Minibinder variants against the bacterial acetolactate synthase small subunit

Target, the acetolactate synthase small subunit: MSVTNAAILKLTVKNHPGVLSHVCGLFARRAYNLEGVMVRPVRDASHLSRMWLLVNEEDRLIQLIRQTEKLADVISVEQHPMKGSAFEATQEYFI

Starting binder: QSELARRAQADMESQSDAEFAERYPGETLRIKAKKVVIVLRARVHRDKNGDPIYAFDVRVEPDPEANQ

This is the structural model for those sequences.
């Protein structure tokens, strides 16, 4: 599925089993497409990971962000535009 | 189904996403979530500093056992 109006959600999460499955499950329950995920450990904080979610920007996104923030092990969620951001270079890692 | 794929599936509840990606690059993981199956395929990349980047291709399929 192609991403035509892309946004990136940047999450800080605890590095625990099941975090990705919980995030994917939430998106699936809301019928909200999750096009890809990128995960990196946080340097000098091995109990934390950074997670980037590639999504389409829809009217429901703000509500989904609030729900994502409430998931166990999710510390924060920030929305970033795909174009004109540092995350534009990460597009190749999602595909 | 390969032995590696079976181990990946059995380990999913006990490992972090980074551990899965490191152990099972290129393998498919299937996760049941209510009425759907989430299908993940992990890939490992390195940035310019050599630090790992764990990418997951994500697909969602209907769960054939959830006929509603």
């Amino acid at each position: 599925m192609s991403v035509t109006n892309a946004a990136i959600l940047k999450l800080t999460v605890k590095n625990h089993p099941g975090v990705l499955s919980h995030v994917c499950g939430l998106f699936a329950r809301r019928a909200y497409n999750l096009e890809g995920v990128m995960v990196r450990p946080v340097r000098d904080a091995s109990h934390l990971s950074r997670m980037w979610l590639l999504v389409n920007e829809e009217d429901r996104l703000i509500q989904l962000i609030r729900q994502t923030e409430k998931l166990a092990d999710v510390i924060s969620v920030e929305q970033h535009p795909m174009k004109g951001s540092a995350f534009e270079a990460t597009q190749e890692y999602f595909i | 189904q390969s032995e590696l794929a079976r181990r990946a599936q059995a380990d999913m509840e006990s490992q972090s996403d980074a551990e899965f990606a490191e152990r099972y690059p290129g393998e498919t993981l299937r996760i049941k979530a209510k009425k759907v199956v989430i299908v993940l395929r992990a890939r490992v990349h390195r940035d310019k500093n050599g630090d790992p980047i764990y990418a997951f291709d994500v697909r969602v399929e209907p769960d054939p056992e959830a006929n509603q």

All structures and outcomes here are computed predictions, untested by experiment.

What does Ile53Lys do, given that the binder's Ile53 rests against target Met38, Arg40 and Tyr93? It is predicted to weaken binding and is dropped. The variant has no reliably modelled placement, perhaps because lysine brings positive charge into a partly hydrophobic site beside an arginine.

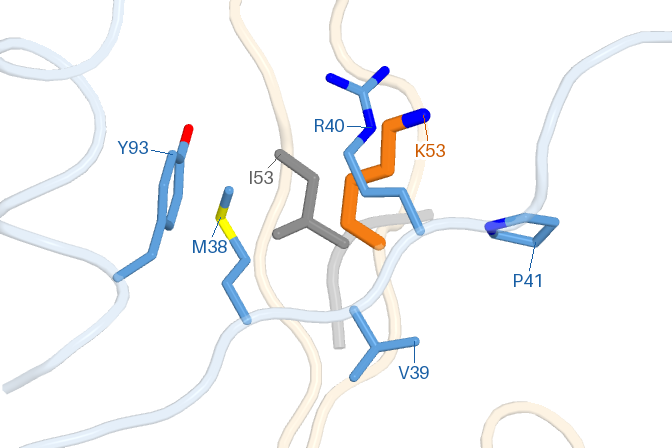
Ile53Lys laid onto the earlier pose, with the old side chain gray, the new one orange and target residues, including Met38, Arg40 and Tyr93, blue. Only one of the repeated predictions is pictured each time, with dashes for its possible hydrogen bonds; the text follows the consensus of the predictions, so the two can differ.

How does Lys34Ala fare, in a binder loop where lysine touches target Arg29? Predicted binding is about the same, so the starting design stands. Alanine makes no lasting contact, suggesting that the lysine contributes little.

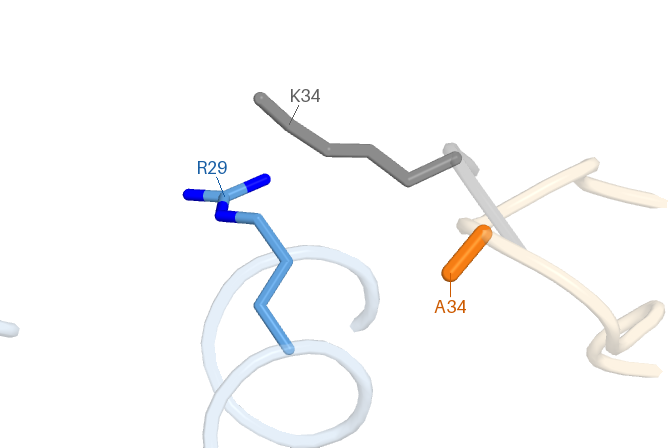
Lys34Ala beside target Arg29.

What follows from Ala55Val, in the binder's third strand, where alanine grazes target Val37, Met38 and Tyr93? This mutation is predicted to strengthen binding and is kept. Valine packs against target Tyr93 and Phe94, probably filling hydrophobic space that alanine leaves open, and its branched shape suits a strand.

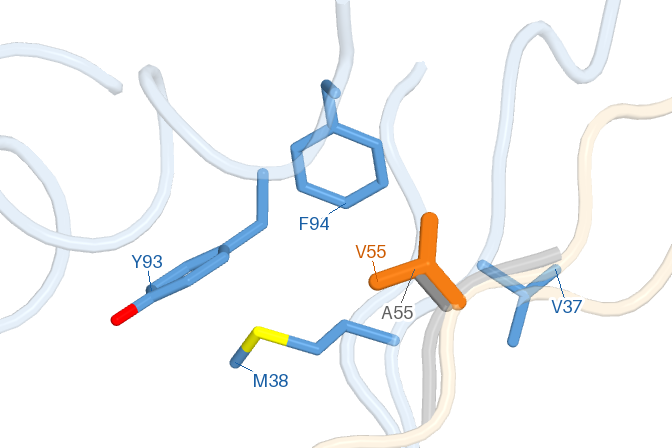
Ala55Val with target Val37, Met38, Tyr93 and Phe94.

What about Asp57Pro, further along that strand, where aspartate has no stable target contact? Predicted binding hardly moves, and Asp57 stays. Proline reaches target Phe94, and binder Val58 gains a backbone hydrogen bond with target Glu35. The cost of fitting proline into a strand may offset these gains.

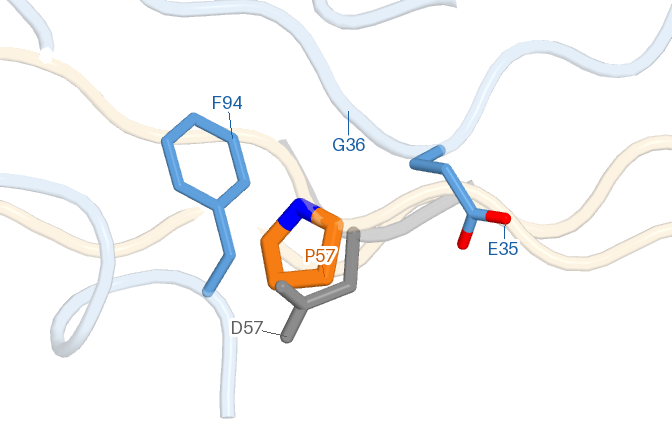
Asp57Pro near target Glu35, Gly36 and Phe94.

How do Ile31Thr, Arg43Leu, Tyr54Met and Asp57Ala act together? In the binder's strands, Ile31 touches target Ser21, Arg43 hydrogen-bonds to the backbone of target Tyr93, Tyr54 pairs backbones with target Val39 and leans on it and Pro41, and Asp57 has no steady partner. The combination is predicted to weaken binding greatly and is discarded. No dependable bound structure emerges. Losing the arginine's bond or the tyrosine's packing could matter, but no single mutation can be blamed.

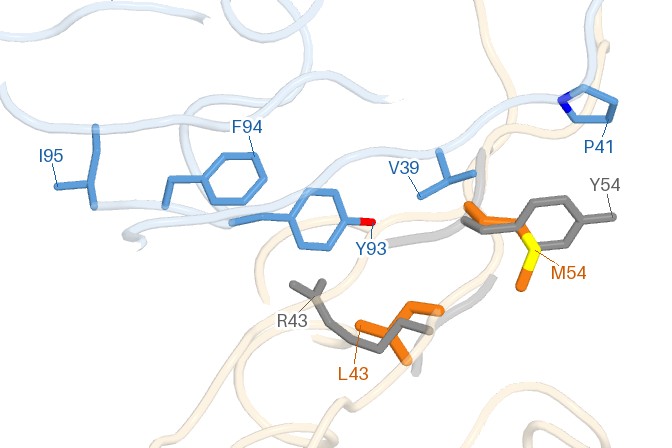
Tyr54Met and Arg43Leu with target Val39, Pro41, Tyr93, Phe94 and Ile95.

What does Gln15Met do in a binder loop that only brushes target Pro17 and Gly18? It is predicted to strengthen binding greatly, giving the best design so far. Methionine brushes the same residues, so its own contacts do not explain the gain. Elsewhere some packing is lost, while binder Met12 and Ile38 meet target Ser21 and binder Val60 meets target Ala28, suggesting a shift in how the binder sits.

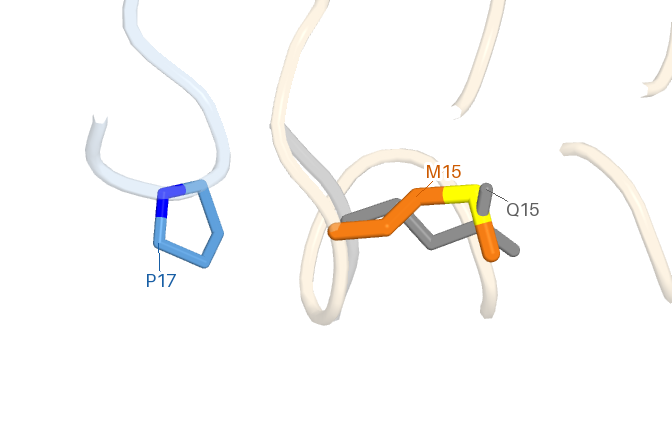
Gln15Met beside target Pro17.

What if Met15Gly replaces that methionine, with its faint contact with target Pro17 and Gly18? Binding is predicted to weaken sharply, so Met15 remains. Glycine skims the same residues, but binder Met12 and Ile38 leave target Ser21, and packing seen with glutamine returns. Methionine may support an arrangement that neither polar glutamine nor flexible glycine holds.

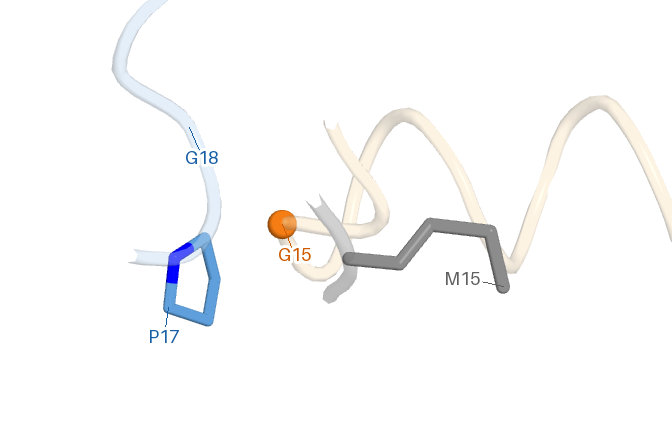
Met15Gly near target Pro17 and Gly18, with the old binder laid onto the new pose.

How does Val36Tyr fare in the binder's second strand, where valine just reaches target Ala28? Predicted binding is essentially unchanged, and valine stays. Tyrosine lies against target Ala28 and Arg29, but added contact here apparently brings little net benefit.

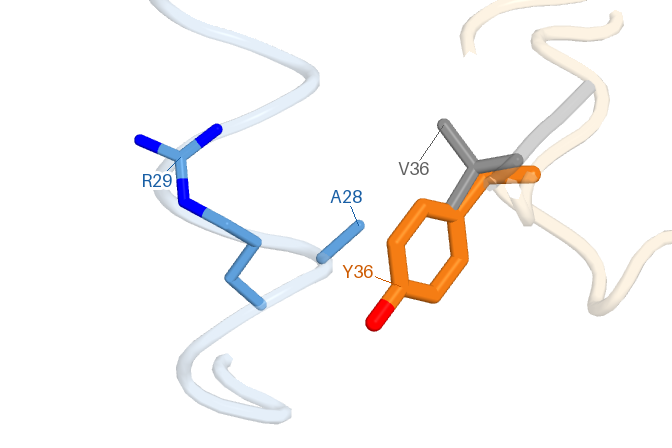
Val36Tyr with target Ala28 and Arg29.

What comes of combining Ser14Glu, Leu40Tyr, Arg43Asp and Ile53Val? Binder Ser14 and Leu40 graze target Pro17 and Leu20 respectively, binder Arg43 bonds to the backbone of target Tyr93, and binder Ile53 sits against target Met38, Arg40 and Tyr93. The set is predicted to weaken binding and is not kept. Val53 retains the isoleucine's partners and Tyr40 packs against target Leu20, but Asp43 loses steady contact. That loss is a plausible cause, though this variant does not isolate it.

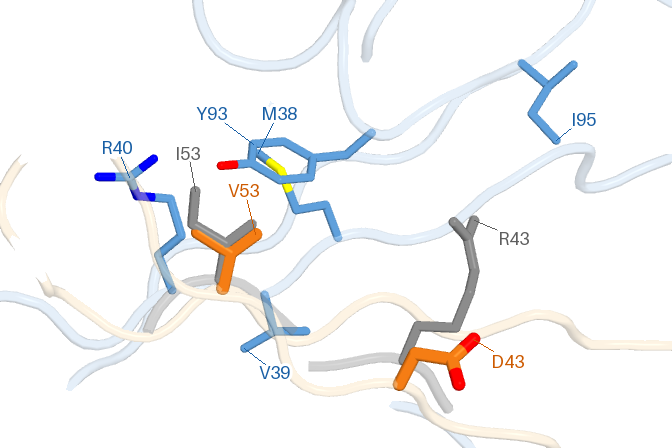
Ile53Val and Arg43Asp with target Met38, Arg40, Tyr93 and Ile95.

And what of Ser14Val, Asp17Tyr, His45Gly and Val58Ile together? On the binder, Ser14 skims target Pro17, Asp17 touches target Leu20 and hydrogen-bonds to its backbone, His45 rests on target Tyr93, and Val58 meets target Cys24 and Leu34. These mutations are predicted to weaken binding, and none is retained. Tyr17 spreads over target Leu20, Val39, Arg40 and Ser49 and bonds to Ser49, but the aspartate's bond and the histidine's packing disappear. Those losses may outweigh the added contact.

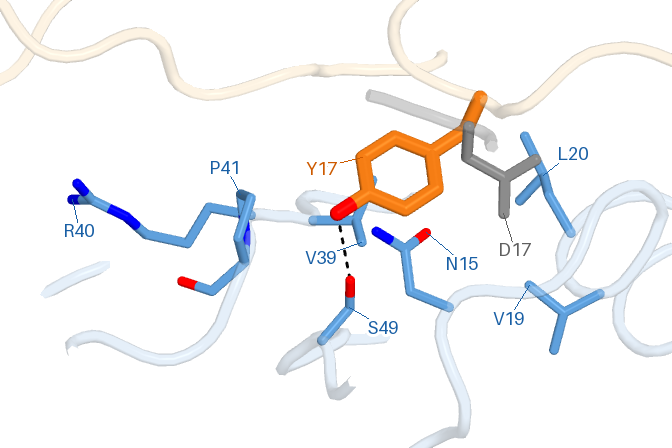
Asp17Tyr with target Leu20, Val39, Arg40 and Ser49.

What does Lys34Gly do, now that this loop lysine has no persistent target contact? Predicted binding stays level with the best design so far, which remains in place. Glycine also finds no partner, consistent with the side chain here mattering little.

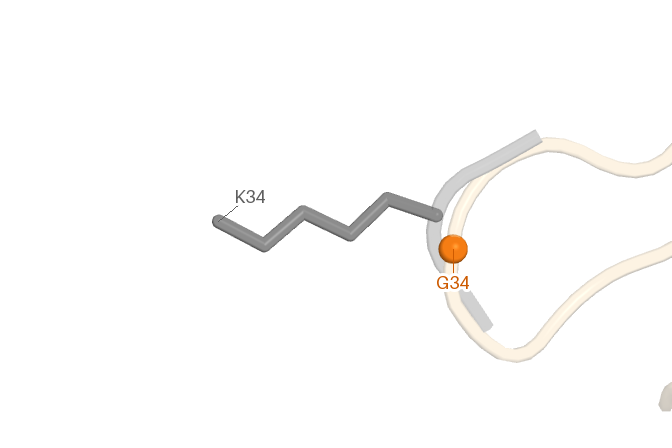
Lys34Gly, with no target residue close enough to draw.

How does Ala42Pro fare in the binder's second strand, where alanine has no stable contact with the target? The mutation is predicted to strengthen binding and is carried forward. Proline has no stable contact either. Some contacts elsewhere lapse, while binder Met12 gains target Leu20, binder Phe56 gains packing with target Val37, and binder Val58 pairs backbones with target Glu35. Proline may act indirectly by restricting the strand's shape.

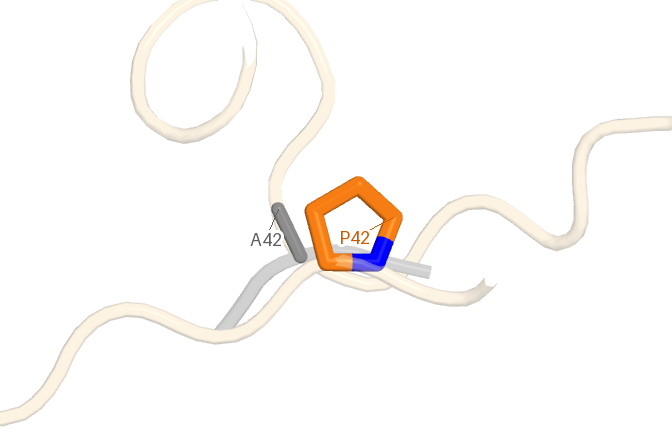
Ala42Pro, with no target residue near enough to show.

What happens with Glu13Val, Lys34Gly, Pro52Asp and Val60Ile? The old binder residues make only glancing contact: Glu13 with target Pro17, Gly18 and Ser21, Lys34 with target Arg29, Pro52 with target Arg40 and Pro41, and Val60 with target Ala28. Together the mutations are predicted to strengthen binding, and all are kept. Binder Val13 and Met15 form backbone hydrogen bonds with target Gly18, and binder Ile60 packs against target Phe27 and Ala28. Binder Met12 and Phe20 also reach target Cys24 and Leu20 respectively. Closer seating of the helices and added hydrophobic contact may both help, but the credit cannot be divided.

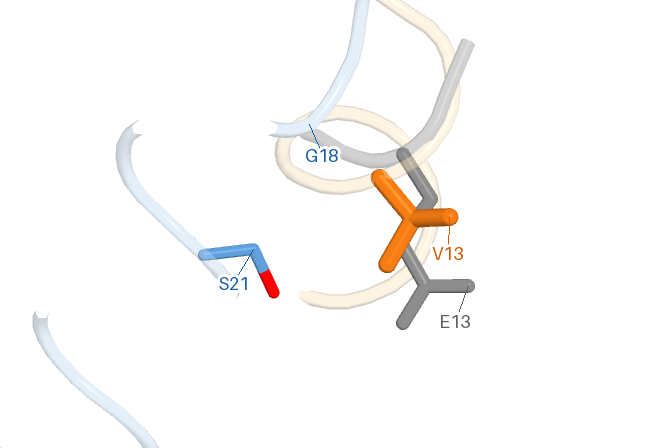
Glu13Val beside target Gly18 and Ser21.

What does Val55Trp do where the binder's valine lies against target Tyr93 and Phe94? It is predicted to weaken binding, so valine stays. Tryptophan keeps target Phe94 but trades Tyr93 for Met38. Since valine also outperforms alanine, this site seems to prefer a medium-sized hydrophobic group.

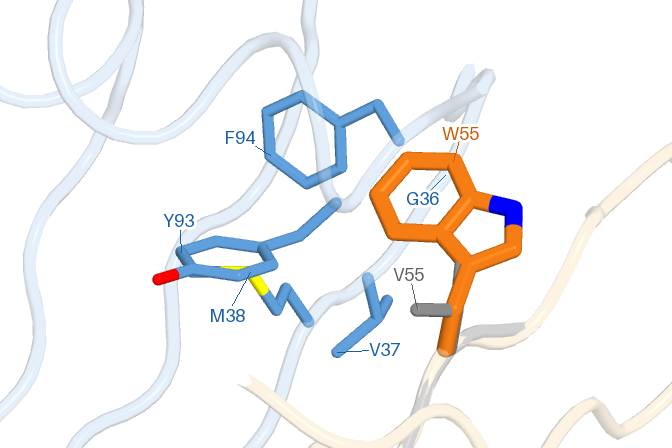
Val55Trp with target Met38, Tyr93 and Phe94.

How does Met12Ser fare in the binder's first helix, where methionine spans target Leu20, Ser21 and Cys24? Binding is predicted to weaken, and the variant is set aside. Serine only grazes target Gly18 and Ser21, and binder Phe20 loses target Leu20. A short polar side chain probably cannot cover this patch.

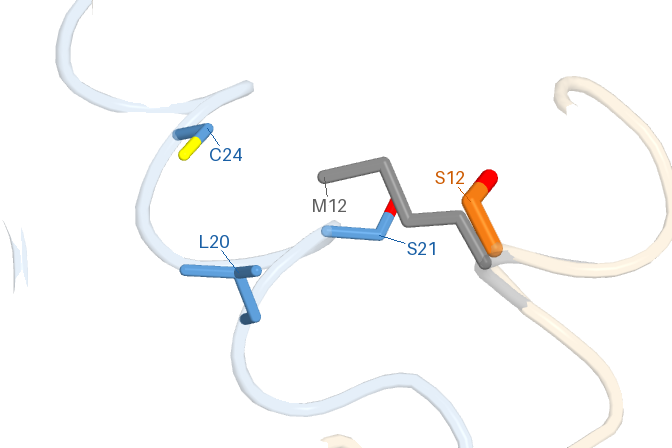
Met12Ser with target Leu20, Ser21 and Cys24.

What about Met12Tyr, replacing the same methionine against target Leu20, Ser21 and Cys24? This too is predicted to weaken binding, leaving Met12 in place. Tyrosine keeps target Leu20 and Ser21 but misses Cys24, and binder Phe20 again loses its contact. Methionine's flexible reach may fit where both a small group and a rigid ring fall short.

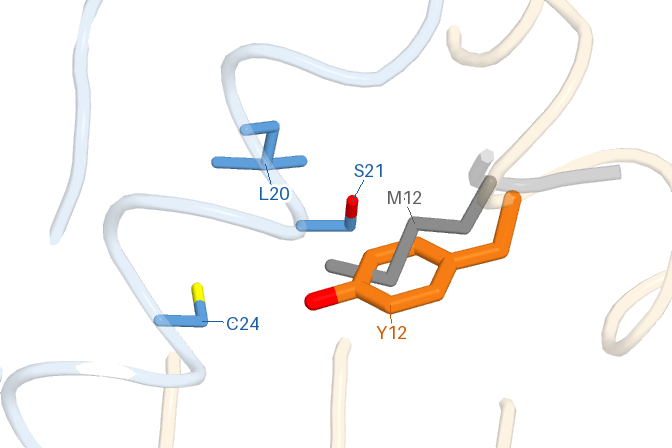
Met12Tyr with target Leu20, Ser21 and Cys24.

The best design overall carries Glu13Val, Gln15Met, Lys34Gly, Ala42Pro, Pro52Asp, Ala55Val and Val60Ile. It has a confidently modelled interface and is predicted to bind far more strongly than the start.

Its sequence: QSELARRAQADMVSMSDAEFAERYPGETLRIKAGKVVIVLRPRVHRDKNGDDIYVFDVRIEPDPEANQ

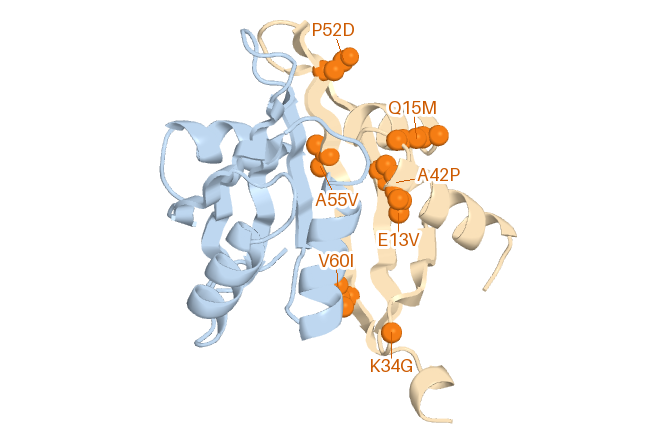
The whole final complex, with the target pale blue, the binder pale orange and side chains that differ from the start as orange spheres.

For this target, the predictions favor a binder strand whose Tyr54, Phe56 and Val58 pair backbones with target Val39, Val37 and Glu35. Medium-sized hydrophobic side chains suit that strand: Ile53 against target Met38, Arg40 and Tyr93, Val55 against target Tyr93 and Phe94, and possibly Ile60 against target Phe27 and Ala28. They also favor flexible Met12 over target Leu20, Ser21 and Cys24, along with binder Met15 and Pro42, whose benefits appear indirect.

Among the binder's polar residues, Asp17 and Arg43 bond to the target backbone and His45 rests on target Tyr93. These seem worth preserving, although they are changed only in combinations, and the salt bridge from binder Asp47 to target Arg40 is untested. The predictions disfavor lysine at binder position 53, alanine or tryptophan at 55, serine or tyrosine at 12, and glutamine or glycine at 15, while the single mutations at 34, 36 and 57 make little difference.